Designing a minibinder against a spore protease GPR related protein

The target is a spore protease GPR related protein from Eubacteriales, possibly a single domain of it. All structures and binding effects here are predictions from computer-modelled interfaces, not measurements.

Target sequence: MLQEKKLCFSIESDKPNSAYLLSNEIINMLKDYADINQLVILCIGTDRSTGDCLGPLVGDKLTKNFNLKGVNIYGTLENPVHAKNLDDYIDLIYKRHFDPYILAIDASLGKVENIGKINLYEGPIFPGAGVNKKLSPIGNLSITGIVNMSGFMEYLILQNTRLSLVMKMADVISYSLYLSIKRLSINSSFTLR

Starting design: MTKEEKLRYLYALGKALTKQYGFILEDLKENAGDPEKQKEYRRKLKIVGRKIEEVQKLIKKYQ

Here is the predicted structure of the unmutated complex.
Amino acid sequence: MLQEKKLCFSIESDKPNSAYLLSNEIINMLKDYADINQLVILCIGTDRSTGDCLGPLVGDKLTKNFNLKGVNIYGTLENPVHAKNLDDYIDLIYKRHFDPYILAIDASLGKVENIGKINLYEGPIFPGAGVNKKLSPIGNLSITGIVNMSGFMEYLILQNTRLSLVMKMADVISYSLYLSIKRLSINSSFTLR
Amino acid sequence: MTKEEKLRYLYALGKALTKQYGFILEDLKENAGDPEKQKEYRRKLKIVGRKIEEVQKLIKKYQ
């Protein structure tokens, strides 16, 4: 049931074809789950700082730009999933969705050389680095974007994060998720290898 | 993940599954007159119950 949190794929957000390459790895991880109707995409963050808006931007792009039917998306700019309501959204997800497979998305801080990388992990996100230290971990699969350097006074770092970087990451992640869902829906034989 | 991180995740997951079990029990009670829904909800309770047991087993392993 529970696997160790494992980095499965890492890619620079400005790499050509990054969304397609990321989608290949997402499909590879999802191949044993043919029922898209039980896939839940949980986008964690707020619009209150550029360092914390990656998740809501992805959710917004998925709901507004790609018109994905039968996909359960939580967390948008209008209705963000953040520290104060995360547990309520987890309860809602488990009320609405039997046996949900949760793909969680959040911004991350990291080493300077890793800024701009998008990471795919098997296992949960541990959200709310910093202020609310006991937020519930969530996700069977997780995507993080490293938006700035980790370190001293991280809430200030989040406020000084470049929006252009976050928007680029959100574009790559949202499009890769779109590609993954479309390709899984069309090519179900891909999941039976 | 560290032992502490594994336990945090397992407690969170166990809490969510326990609440889901309760929601399905309510659905079962509210649909007592529908044989198809009774069969569906009982199947779901078995699956969720097994997952709760697996979570509890893992919690004991990492304590």

The 63-residue binder meets the target with two helices. At one end of the interface, binder M1, E5, R8 and Y9 lie against target loops carrying P124, F126, L135 and P137. Binder K6, L10 and L58 contact the target's N-terminus. Farther along the first helix, binder A16, K19, Q20 and F23 face the target helix bearing D91, Y94 and K95. Binder I24, K44, I47 and V48 gather around target F98, and binder K51 forms a salt bridge with target D99.

Each mutant is made from, and compared with, the template, meaning the best design so far. All mutations are in the binder.

Mutant 1. Gain, loss or no change from E5D? Prediction: a gain. This first-helix residue rests against target F126 both before and after, keeping its negative charge on a side chain one carbon shorter. Elsewhere, binder Q20 picks up a hydrogen bond to the backbone of target D99. That bond may contribute, though the contacts do not show how so distant a mutation would produce it. E5D enters the template.

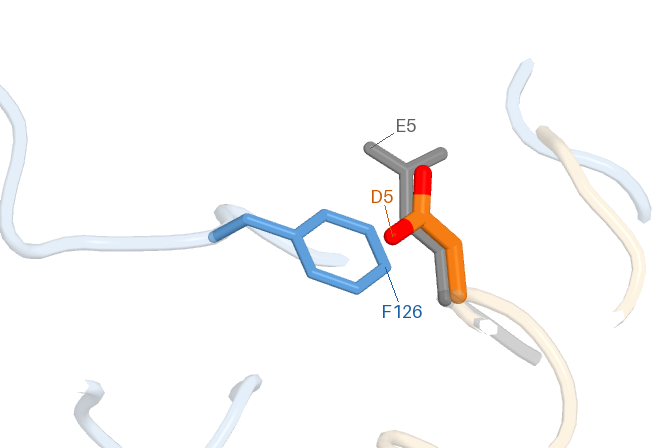
E5D beside target F126, with the old side chain in gray, the new one in orange and target residues in blue. Here and below, any dashes link polar atoms that lie close in one sampled model; the description keeps to bonds found in a majority of the models.

Mutant 2. Would one expect Q20T to bind less well than the template? Prediction: yes, far less well. Binder Q20 hydrogen-bonds to the backbone of target Y94, H97 and D99, and lies against target Y94 and F98. With threonine, the model finds no reliable placement for the binder. A short, branched side chain probably cannot replace an amide that both donates and accepts hydrogen bonds. The template keeps Q20.

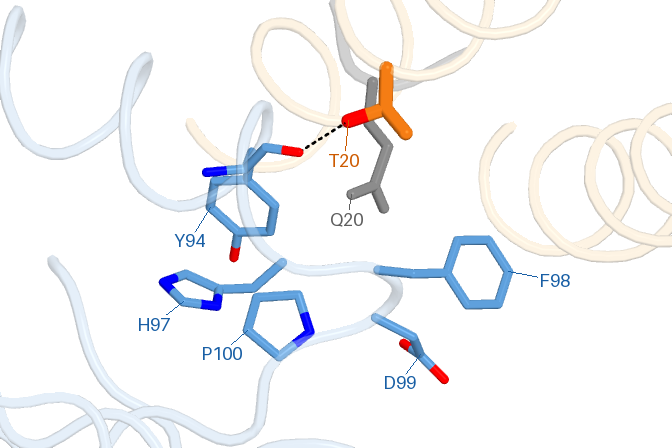
Q20T with target Y94, H97, F98, D99 and P100.

Mutant 3. Is Y9F expected to enhance binding? Prediction: no, it reduces binding. Either ring at this first-helix position contacts target L2, P124 and P137, so the packing partners do not explain the loss. The only chemical difference is the hydroxyl, which may serve a polar role beside the target's loop. Y9 stays.

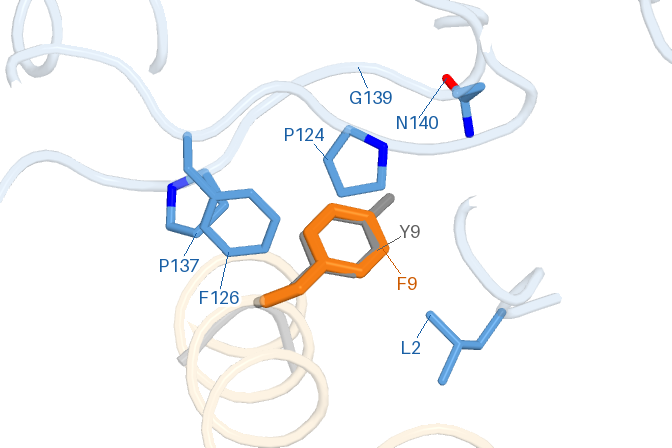
Y9F among target L2, P124, F126, P137, G139 and N140.

Mutant 4. Does R8N bring a gain, a loss or no change? Prediction: a large loss. Binder R8 reaches from the first helix to hydrogen-bond with the backbone of target L135 and lie against target P137. Asparagine loses the bond and only grazes the proline, probably because it is too short for either job. R8 is retained.

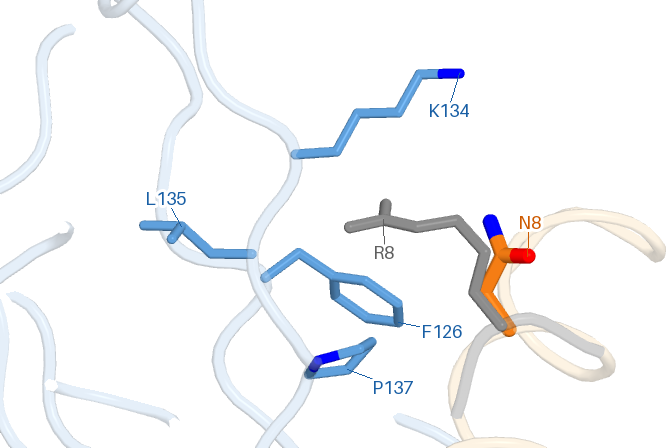
R8N near target F126, K134, L135 and P137.

Mutant 5. Should weaker binding be anticipated for F23G? Prediction: yes, much weaker. In the template, the ring of binder F23 covers target Y94 and K95. The mutant has no dependable bound arrangement. Glycine removes that whole nonpolar surface and also tends to destabilize helices, and either effect could matter. The mutation is dropped.

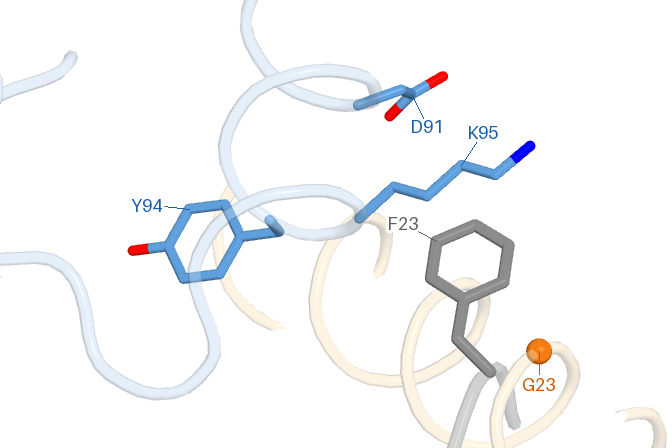
F23G facing target D91, Y94 and K95.

Mutant 6. Are F23L and L58R together expected to enhance binding? Prediction: no, they greatly reduce it. Binder F23 contacts target Y94 and K95, while binder L58, on the second helix, contacts target L2. Once both change, the complex cannot be modelled with confidence. Losing the flat ring could hurt, as could putting a charge beside a target leucine, but the pair does not separate these effects. Neither is kept.

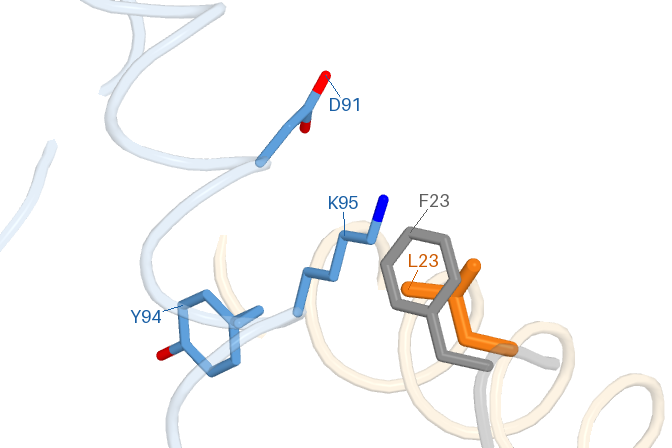
F23L, from the double mutant, with target D91, Y94 and K95.

Mutant 7. Gain, loss or no change from V48Y? Prediction: a large loss. Binder V48, on the second helix, is part of the cluster around target F98. With tyrosine there, no convincing binding position emerges. A rigid aromatic ring is plausibly too bulky for this space. The template is unchanged.

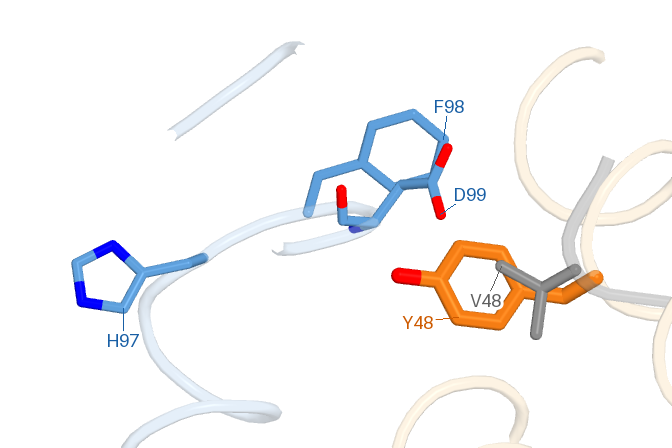
V48Y overlaid on the template's pose, with target H97, F98 and D99.

Mutant 8. Would one expect A16M with Y62L to bind less well than the template? Prediction: yes, far less well. Binder A16 sits against target Y94, and methionine extends that contact to target I90. Near the end of the second helix, binder Y62 only brushes target L2, and leucine has no consistent partner. Binder M1 also gains contact with target E4. Added contacts evidently need not mean a better fit. Methionine may crowd the target helix, although Y62L could also be responsible. Both are discarded.

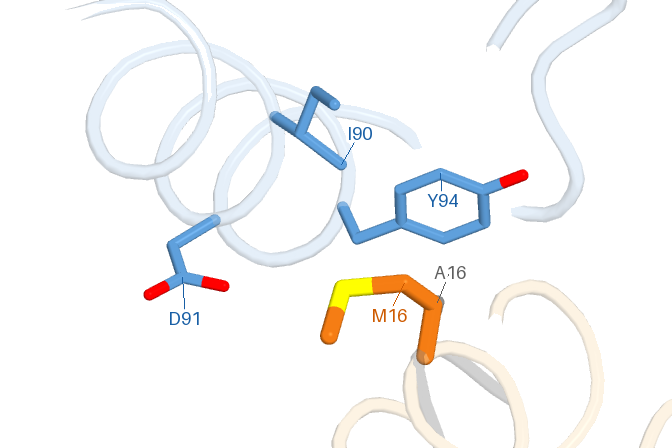
A16M, from the double mutant, beside target I90, D91 and Y94.

Mutant 9. Is L13M expected to enhance binding? Prediction: no, it weakens binding. Binder L13, in the first helix, makes only glancing contact with target Y94, and methionine makes no lasting target contact. Binder M1 gains contact with target E4 and binder Y9 with target F126, but binder Q20 loses its bond to the backbone of target D99. Leucine may therefore matter indirectly, by helping to position the helix. L13 stays.

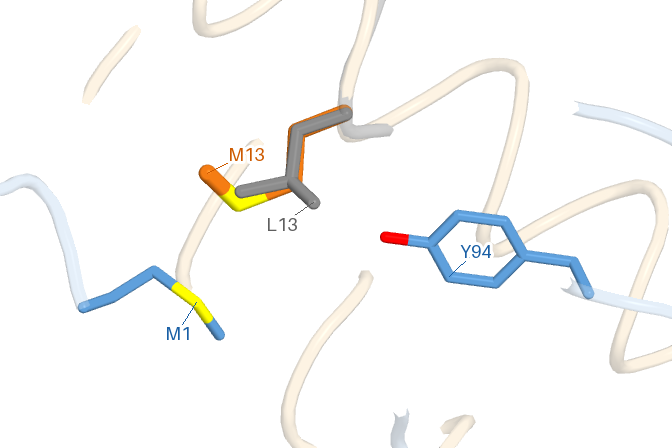
L13M with target M1 and Y94.

Mutant 10. Does V48I bring a gain, a loss or no change? Prediction: a gain. Valine contacts target F98, and isoleucine keeps that contact while also reaching target D99. It preserves valine's branching near the backbone and adds a single carbon, which probably fills spare room without the bulk of tyrosine. V48I joins E5D in the template.

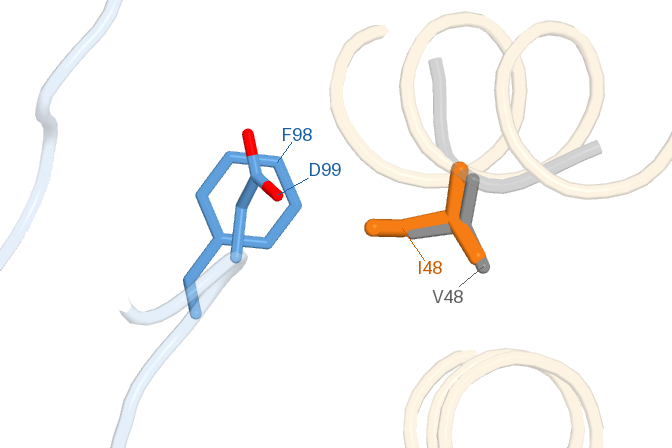
V48I against target F98 and D99.

Mutant 11. Should weaker binding be anticipated for D5V with A16N? Prediction: yes, much weaker. Binder position 5 still touches target F126, and position 16 still touches target Y94. Binder A12 gains contact with target P137, while binder R8 loses it. These modest shifts do not readily explain so large a drop. Removing the charge at 5 or enlarging 16 could each contribute, and neither mutation is carried forward.

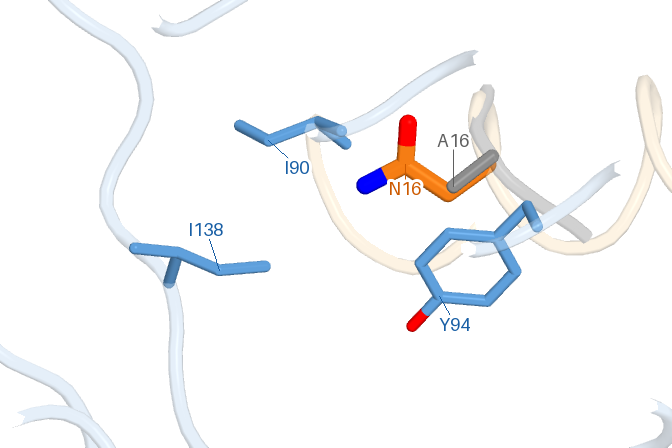
A16N, from the double mutant, near target I90, Y94 and I138.

Mutant 12. Is I48L expected to enhance binding? Prediction: no, it reduces binding. Leucine keeps the contact with target F98 but gives up the one with target D99. The two side chains contain the same atoms, so the preference seems to be for shape, with isoleucine's branching better suited to this part of the loop. I48 remains.

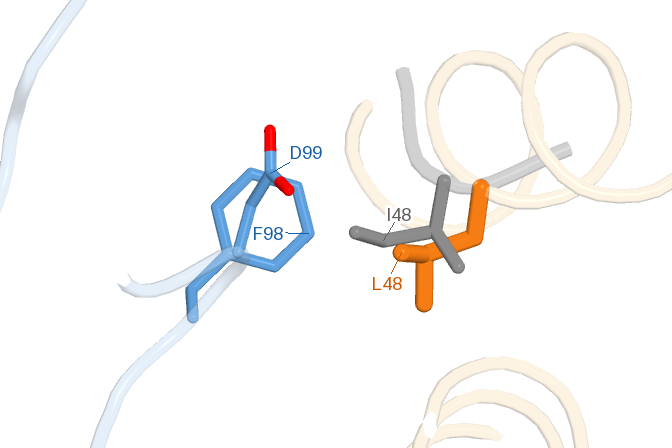
I48L beside target F98 and D99.

Mutant 13. Gain, loss or no change from R8E? Prediction: a loss. Glutamate still lies against target P137, but the hydrogen bond to the backbone of target L135 disappears. Unlike arginine, a carboxylate cannot donate a bond to a backbone carbonyl. Together with R8N, this suggests that the position needs both reach and a donor. The template keeps R8.

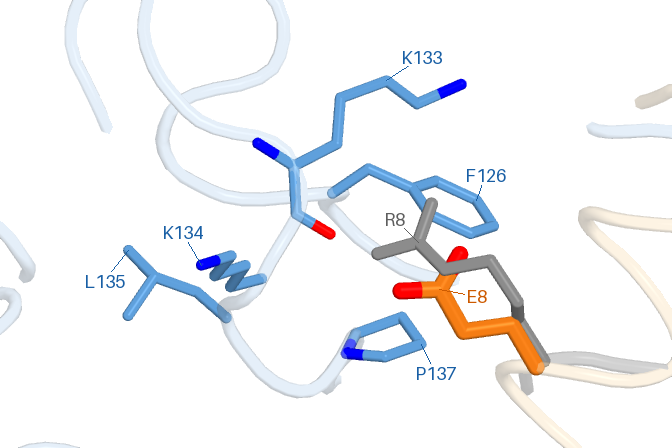
R8E with target F126, K133, K134, L135 and P137.

Mutant 14. Would one expect A16S with F23Y to bind less well than the template? Prediction: no, it should bind better. Binder S16 contacts target Y94 as alanine does, and binder Y23 covers target Y94 and K95 as phenylalanine does. Each mutation adds a hydroxyl while keeping position 16 small and position 23 aromatic, which may suit this partly polar helix surface. The unchanged partners do not explain the gain, and neither mutation can be credited alone. Both enter the template.

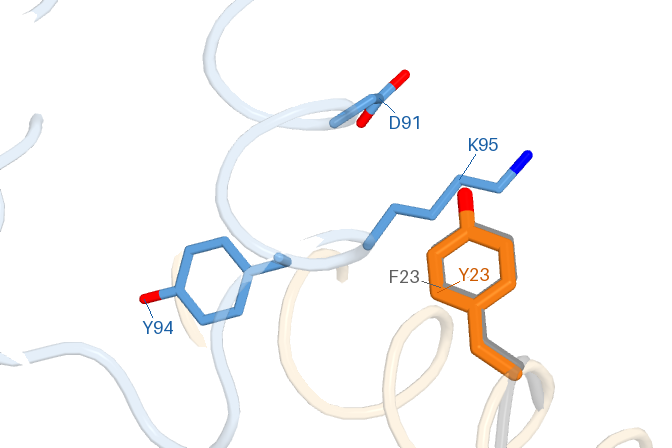
F23Y, from the double mutant, with target D91, Y94 and K95.

Mutant 15. Are L13Q and Q20N together expected to enhance binding? Prediction: no, they reduce it. Binder position 13 trades a faint contact with target Y94 for an equally faint one with target L2. Binder N20 keeps the hydrogen bonds to the backbone of target Y94, H97 and D99 and still rests on Y94, but no longer touches target F98. The shorter amide thus preserves the bonding. The loss could come from its reduced packing, from a polar residue at 13, or from both. The pair is set aside.

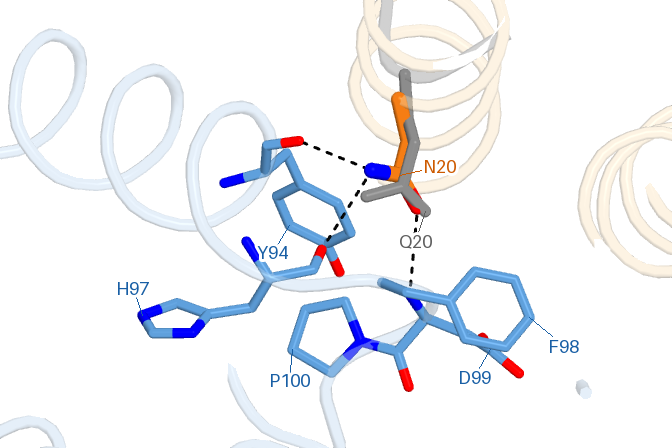
Q20N, from the double mutant, with target Y94, H97, F98, D99 and P100.

Mutant 16. Gain, loss or no change from K19Q with K44Y? Prediction: a large loss. Binder K19 forms a salt bridge with target D91, and binder K44, on the second helix, lies against target F98. The double mutant cannot be placed reliably on the target. Glutamine lacks the charge for the salt bridge, and tyrosine may crowd F98, but their separate effects are unknown. Both lysines stay.

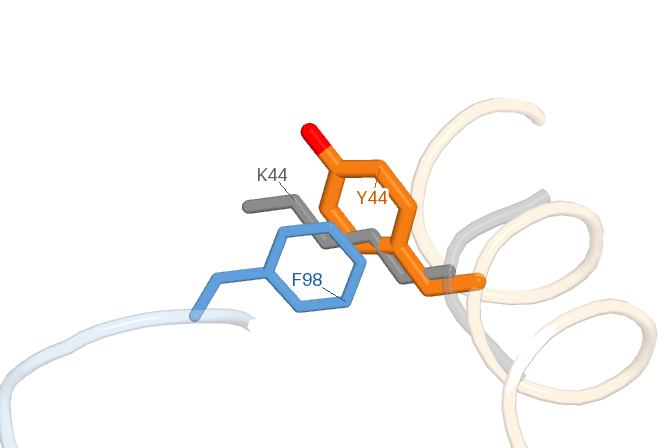
K44Y, from the double mutant, overlaid on the template's pose beside target F98.

The best design overall is mutant 14, which carries E5D, A16S, F23Y and V48I. It is predicted to bind far better than the starting design, and its interface is modelled with confidence. In that model, binder Y9 also hydrogen-bonds to the backbone of target G139, a possible reason for preferring tyrosine there.

Final design: MTKEDKLRYLYALGKSLTKQYGYILEDLKENAGDPEKQKEYRRKLKIIGRKIEEVQKLIKKYQ

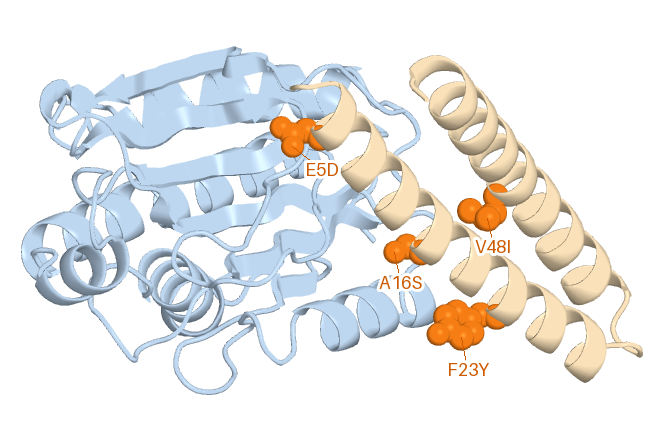
The whole final complex, with the target in pale blue, the binder in pale orange and the side chains that differ from the start as orange spheres.

What does this target want from a binder? Along the target helix and the loop after it, the predictions favor an amide at binder position 20, with glutamine both bonding to the backbone of target Y94, H97 and D99 and touching F98. They favor isoleucine at 48, against target F98 and D99. An aromatic ring at 23 and a small residue at 16 appear to suit target Y94, with tyrosine and serine the best pair tried.

At the other end, the predictions favor a long hydrogen-bond donor, arginine, at binder position 8 for the backbone of target L135. They also favor tyrosine at 9 beside target P124 and P137, aspartate over glutamate at 5 beside target F126, and leucine at 13. Binder K19, K44 and L58 are sensible to keep, although they change only in double mutants.

The predictions argue against threonine at 20, glycine at 23, asparagine or glutamate at 8, and tyrosine or leucine at 48. Side chains larger than serine at 16 are also suspect, though that evidence comes only from paired mutations.